Engineer: The target is an AMP-dependent synthetase/ligase domain-containing protein from Streptosporangiaceae.

Target sequence: MRALAAAVRKISPGRSDRIALLCPGTMRSHHIRHAILAAGAEAVQVSPLMSVDEIMRLLLDSGAVVMLCHRDMITLGSQAARMAGIRLFTIGPPSSAPGSDGRLEDLAEALVATAKG

Starting minibinder: MSRFLRRLLRRLLSLLPPYAKRLRRRLEAAGSPEEVLAIAEAIIASGDRRERMMANYIKYRALEEIAEERAA

A model of the two together, with the target as the first chain:
């Protein structure tokens, strides 16, 4: 939790930044949402069932500055993030799929390693 | 008005929020997908974050239509 929140702060350092969260699975979504809140940001829940234009409307209305997207949703998430001109970081197990600016858990691990080193 | 421009404008105008009245008028006055792209690029160059987000979407859709027009 602390490492994930630090990673979120690194990617979105502004006070009360809004972070779009596109993550299927209630428990996983809840876990990441708590990391967003612990970082001082606000979570904007994005349903996996939304069309890309519905997501765009939500991003415009919320002013989300970045998207966290589970790797299983990368096609939809990367299209929406590209259209909105915002960065996208993946969550979940590693994947070679293109369309992201990195994996949140990898950033979190790097921050822990730097603090110890 | 070409079918490509008509489709592009229909999609853009259905998504844009009501408060974007000046942008809607500029888009309605555009004569081609290339002019729509130029409008979007100007906003990206000088707009605030929300304006740039709208403009990025407009640019994406304009480029899509230009590519389809050239492939036709």
């Amino acid at each position: 939790m602390r490492a994930l929140a630090a990673a979120v702060r690194k990617i979105s350092p502004g006070r009360s930044d809004r972070i779009a969260l596109l993550c299927p699975g209630t428990m996983r979504s809840h876990h990441i949402r708590h990391a967003i809140l612990a970082a001082g940001a606000e979570a904007v829940q994005v349903s996996p069932l939304m069309s890309v234009d519905e997501i765009m409307r939500l991003l415009l209305d919320s002013g989300a500055v970045v998207m966290l997207c589970h790797r299983d949703m990368i096609t939809l998430g990367s299209q929406a993030a590209r259209m909105a001109g915002i960065r996208l970081f993946t969550i979940g197990p590693p994947s070679s799929a293109p369309g992201s600016d990195g994996r949140l858990e990898d950033l979190a691990e790097a921050l822990v390693a730097t603090a110890k080193g | 008005m070409s079918r490509f421009l008509r489709r592009l404008l229909r999609r853009l105008l259905s998504l844009l929020p009501p408060y974007a009245k000046r942008l809607r008028r500029r888009l309605e006055a555009a004569g081609s997908p290339e002019e729509v792209l130029a409008i979007a690029e100007a906003i990206i160059a000088s707009g605030d974050r929300r304006e740039r987000m709208m403009a990025n979407y407009i640019k994406y859709r304009a480029l899509e239509e230009i590519a389809e027009e050239r492939a036709a």

Analyst: All structures and outcomes here are computed predictions, with no binding measurements behind them.

Engineer: What does Arg49Glu + Arg50Ile do to the starting binder?

Analyst: It ranks far lower. In helix 4, binder Arg49 rests against target Val65 and Arg50 grazes target Leu60, but the variant has no reliable placement. Lost contact or lost positive charge could be responsible.

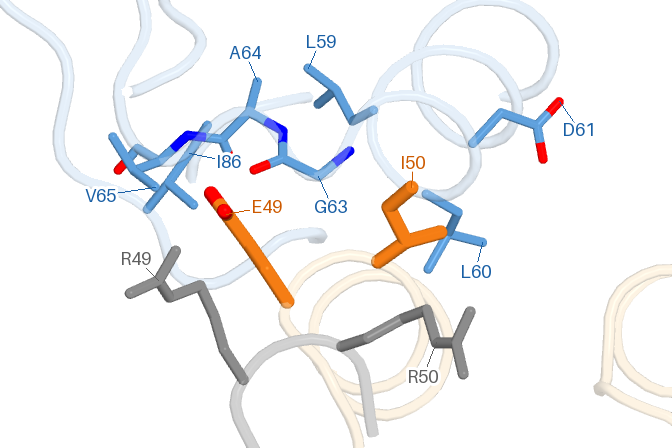
Arg49Glu + Arg50Ile overlaid on the earlier pose near target Leu60, Asp61 and Val65, with old side chains gray, new ones orange and target residues blue. These views use one predicted model apiece and draw its polar contacts as dashes; the discussion ignores those that don't recur across predictions.

Engineer: And Arg50Gly + Arg61Phe?

Analyst: This ranks much lower, and its docking is uncertain. Phenylalanine cannot keep binder Arg61's salt bridge to target Asp53, while glycine may loosen helix 4. Either edit could matter.

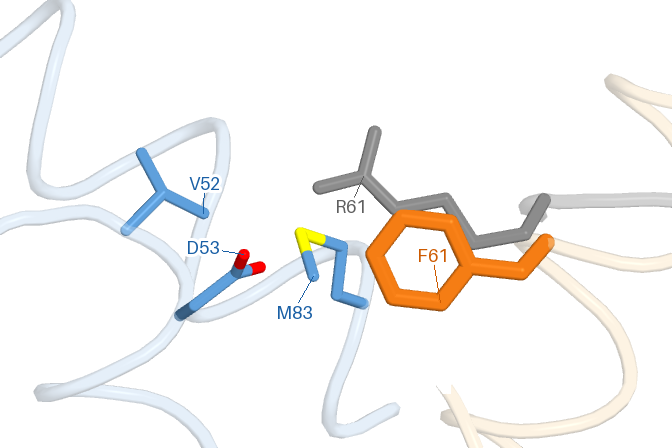
Arg61Phe beside target Val52, Asp53 and Met83.

Engineer: How about Leu15Phe + Tyr57His?

Analyst: The pair ranks far lower, without a dependable pose. Binder Leu15, in helix 1, contacts target Asp53 and Arg57. Binder Tyr57 hydrogen-bonds to target Asp53 and lies against Met56 and Met83. Phenylalanine may crowd the first site, or the shorter histidine may fail to span the second.

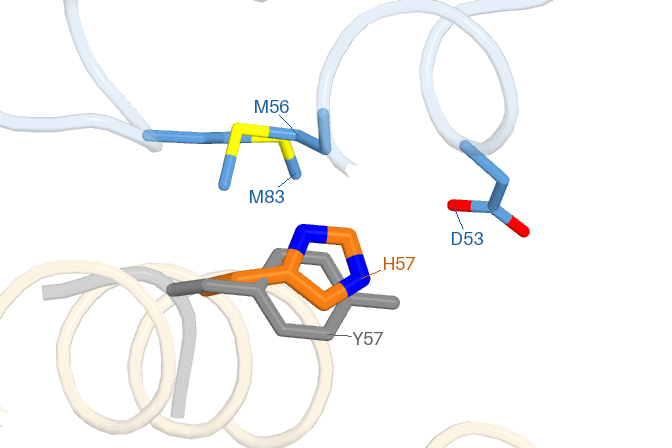
Tyr57His with target Asp53, Met56 and Met83.

Engineer: What happens with Ser14Ala + Tyr60Leu?

Analyst: It ranks higher and becomes the baseline. Binder position 14 loses its backbone hydrogen bond to target Arg57. Position 60 loses its hydrogen bond to target Gln79 but stays against Arg82 and Met83. Elsewhere, binder Arg11 gains a salt bridge to target Asp53, and binder Asn56 leaves target Ala84. The new bridge may outweigh the losses, though neither edit can be credited alone.

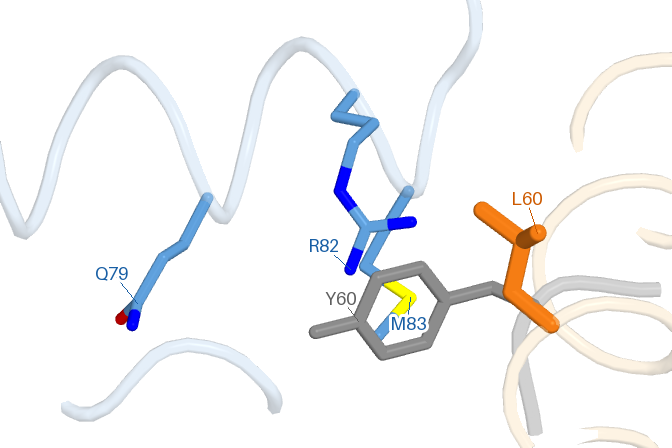
Tyr60Leu near target Gln79, Arg82 and Met83.

Engineer: On that baseline, Leu5Phe + Met54Tyr?

Analyst: The variant ranks far lower and cannot be placed with confidence. Binder Leu5, in helix 1, has no consistent target contact, and Met54, in helix 4, only brushes target Leu60. Those contacts explain little.

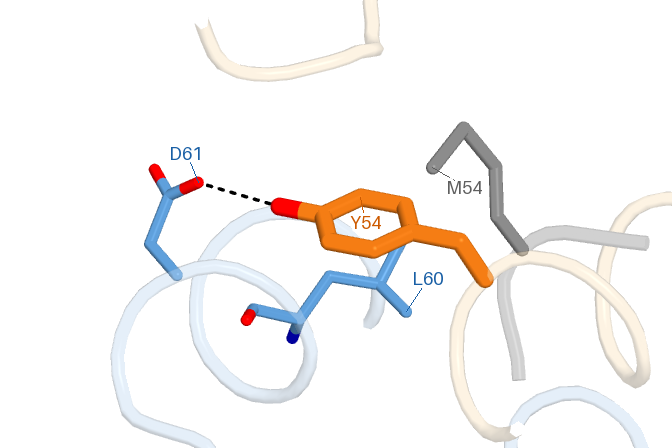
Met54Tyr beside target Leu60 and Asp61.

Engineer: What about Leu5Phe + Glu65Asp?

Analyst: That ranks far lower too, with uncertain docking. Neither original residue steadily touches the target. The shared Leu5Phe might disturb the binder's fold, but it is not isolated here.

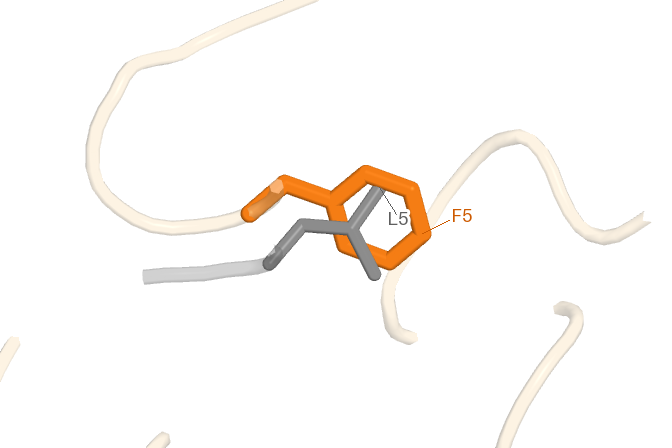
Leu5Phe overlaid on the earlier pose, with no target residue close enough to draw.

Engineer: And Met54Tyr alone?

Analyst: It ranks far below the baseline, so this edit suffices to lose a reliable pose. Methionine only skims target Leu60, but a rigid ring may not fit where the flexible chain does.

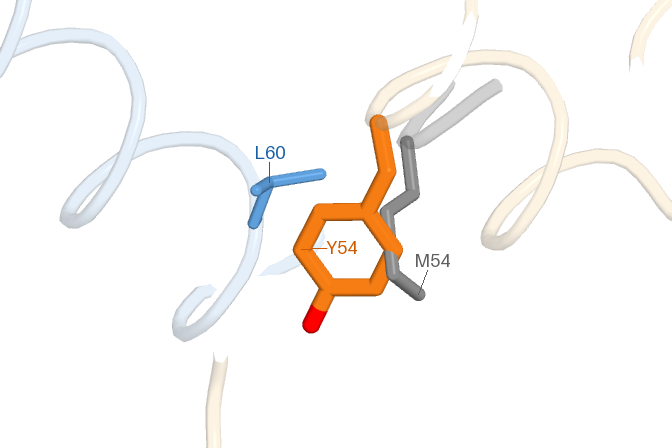
Met54Tyr next to target Leu60.

Engineer: How does Ile44Leu fare?

Analyst: It ranks higher and joins the baseline. Neither side chain at this helix 3 position makes steady target contact, so the contacts don't explain the gain. Better packing within the binder is one possibility.

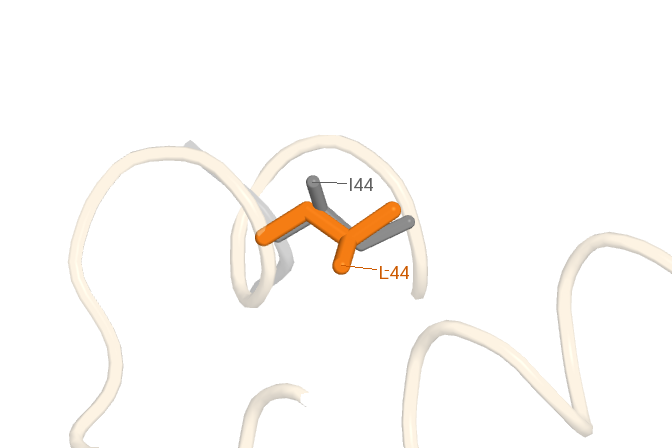
Ile44Leu, with no target residue close enough to draw.

Engineer: What does Asn56Val do?

Analyst: The design ranks much lower. In the baseline, binder Asn56 hydrogen-bonds to the backbone of target Arg82 and Met83. Valine's side chain cannot, which may be why no convincing pose emerges.

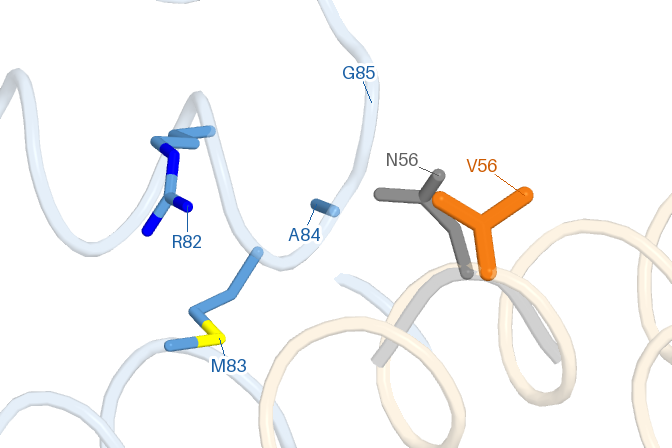
Asn56Val overlaid on the earlier pose near target Arg82, Met83, Ala84 and Gly85.

Engineer: And Arg50Glu?

Analyst: It ranks far lower, with its placement unresolved. Binder Arg50 only lightly touches target Leu60 and Asp61, but glutamate could be repelled by that aspartate. Both earlier variants lacking this arginine also fall, consistent with a useful positive charge.

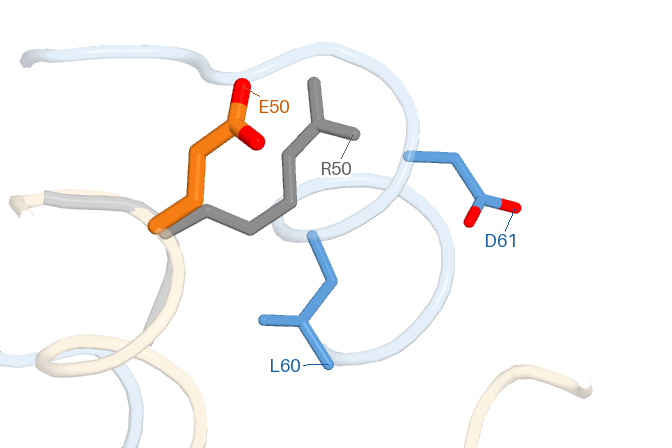
Arg50Glu overlaid on the earlier pose by target Leu60 and Asp61.

Engineer: What about Asn56Phe?

Analyst: This also ranks far lower and lacks a reliable pose. Like valine, phenylalanine has no amide to offer the backbone of target Arg82 and Met83, suggesting that polarity matters here beyond size.

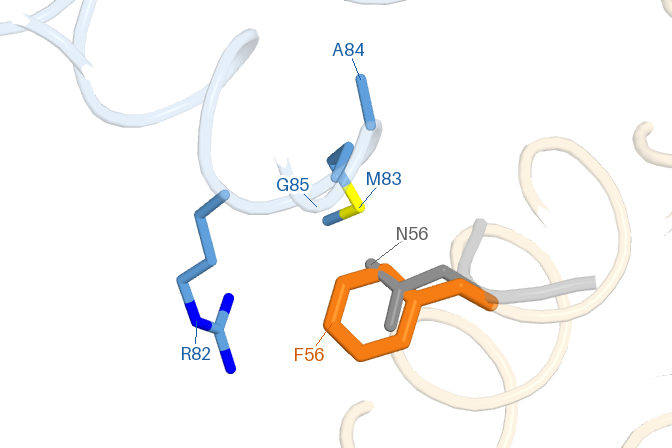
Asn56Phe overlaid on the earlier pose near target Arg82, Met83, Ala84 and Gly85.

Engineer: How does Leu15Phe + Met53Glu compare?

Analyst: It ranks much lower, with no trustworthy docking. Binder Leu15 now lies against target Asp53, Met56, Arg57 and Leu60, and binder Met53 against target Met56, Leu59, Leu60 and Ala84. Burying glutamate in that hydrophobic patch is probably costly, though phenylalanine may contribute.

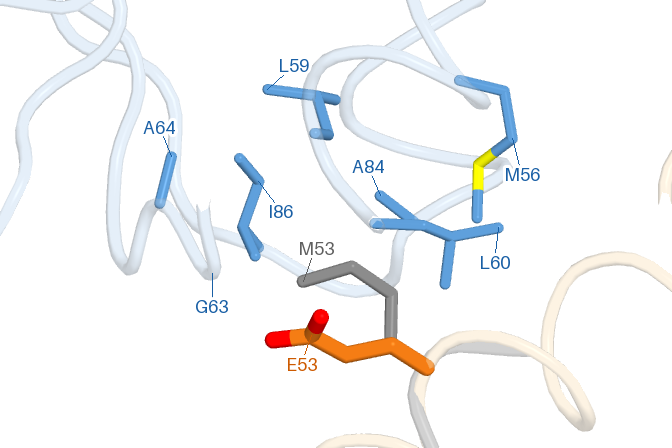
Met53Glu overlaid on the earlier pose among target Met56, Leu59, Leu60 and Ala84.

Engineer: And Glu64Lys?

Analyst: That variant ranks far lower, and its pose is uncertain. Binder Glu64, in helix 4, merely grazes target Met83, which doesn't explain the drop. Reversing the charge might upset interactions within the binder.

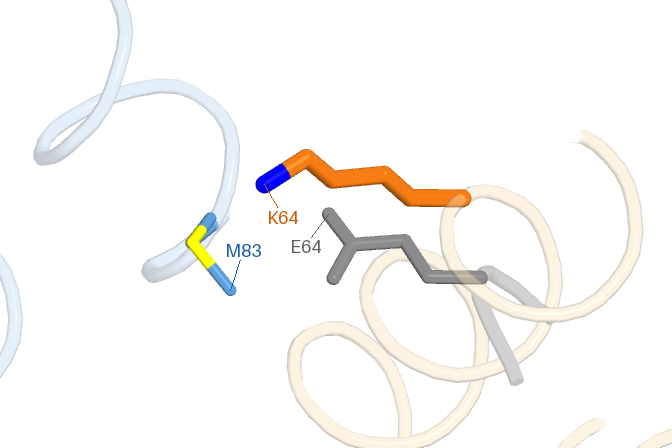
Glu64Lys near target Met83.

Engineer: What comes of Met54Tyr + Asn56Ile?

Analyst: Together they rank far lower, without a settled placement. Binder Met54 now rests on target Leu60, and tyrosine there is already unfavorable on the previous baseline. Isoleucine also removes the amide that bonds to the target backbone, but its share is unknown.

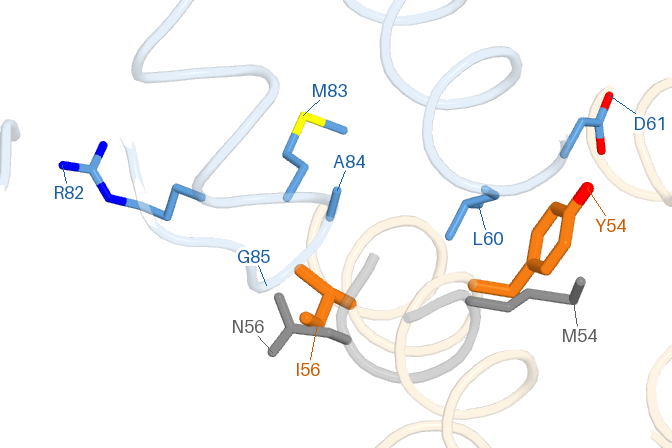
Met54Tyr + Asn56Ile with target Leu60, Asp61, Arg82 and Met83.

Engineer: How about Leu16Tyr + Met54Lys?

Analyst: It ranks far below the baseline, with no dependable pose. Binder Leu16, in a loop, just reaches target Arg57. Added bulk there could be responsible, as could lysine's charge beside hydrophobic target Leu60.

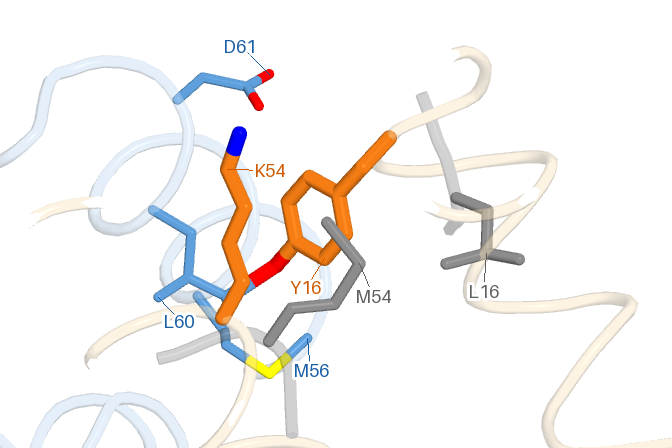
Leu16Tyr + Met54Lys near target Met56, Leu60 and Asp61.

Engineer: What does Leu60Glu do in the binder?

Analyst: It ranks about level, so the baseline keeps leucine. Glutamate replaces packing against target Arg82 with a salt bridge and still contacts Met83, while binder Ala14 gains a backbone hydrogen bond to target Arg57. The cost of stripping water from the charges may offset those gains.

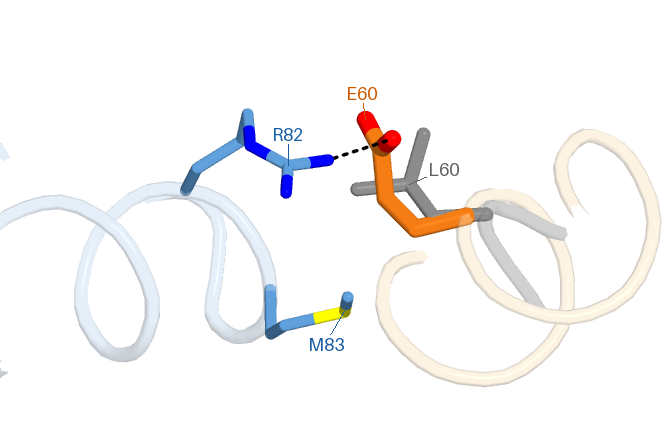
Leu60Glu beside target Arg82 and Met83.

Engineer: And Leu15Asn?

Analyst: It ranks far lower. Leucine fits against target Asp53, Met56, Arg57 and Leu60, whereas asparagine loses Met56 and only brushes the rest. Binder Met53 also loses its packing with target Met56 and Ala84, as does binder Tyr57 with target Asp53. Leucine's hydrophobic bulk seems to help seat helix 4 as well as helix 1.

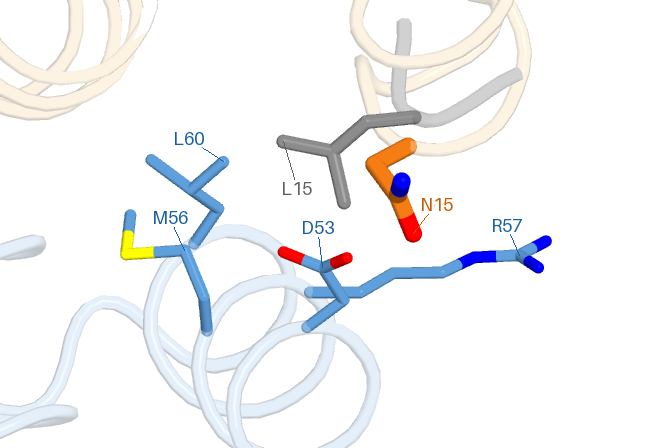
Leu15Asn with target Asp53, Met56, Arg57 and Leu60.

Engineer: Which design is best overall?

Analyst: The one carrying Ser14Ala + Ile44Leu + Tyr60Leu. It ranks far higher than the start, and its interface is predicted with confidence.

Final sequence: MSRFLRRLLRRLLALLPPYAKRLRRRLEAAGSPEEVLAIAEAILASGDRRERMMANYIKLRALEEIAEERAA

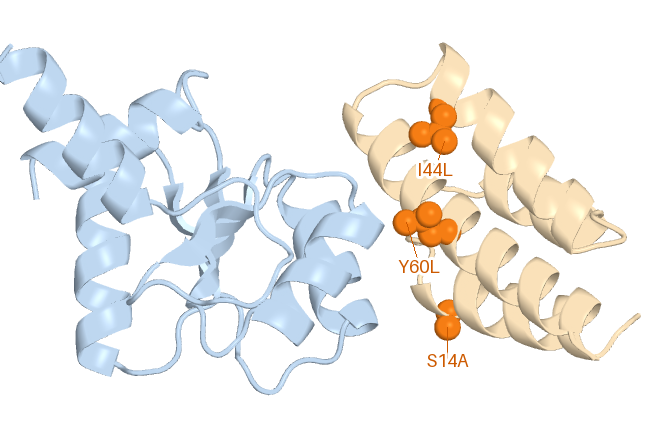
The final complex, with the target pale blue, the binder pale orange and the side chains from Ser14Ala + Ile44Leu + Tyr60Leu as orange spheres.

Engineer: What does this target want from a binder?

Analyst: The predictions favor a nonpolar center, with binder Leu15, Met53 and Met54 covering the patch formed by target Met56, Leu59, Leu60 and Ala84. Binder Tyr57 supplies a ring against target Met56 and Met83, a backbone hydrogen bond with that Met83, and a hydrogen bond to target Asp53. That aspartate also pairs with the positive charges of binder Arg11 and Arg61. Binder position 56 favors asparagine, which can bond to the target backbone, while position 60 accepts leucine or glutamate against target Arg82 and Met83.

In the binder, the predictions argue against asparagine at 15, tyrosine at 54, hydrophobic replacements at 56 and charge reversal at 50 or 64. Charges at 53 or 54 and replacements of Tyr57 or Arg61 also look risky, though that evidence comes only from paired edits. Away from the interface, leucine is favored over isoleucine at 44, so even positions with little or no target contact deserve care.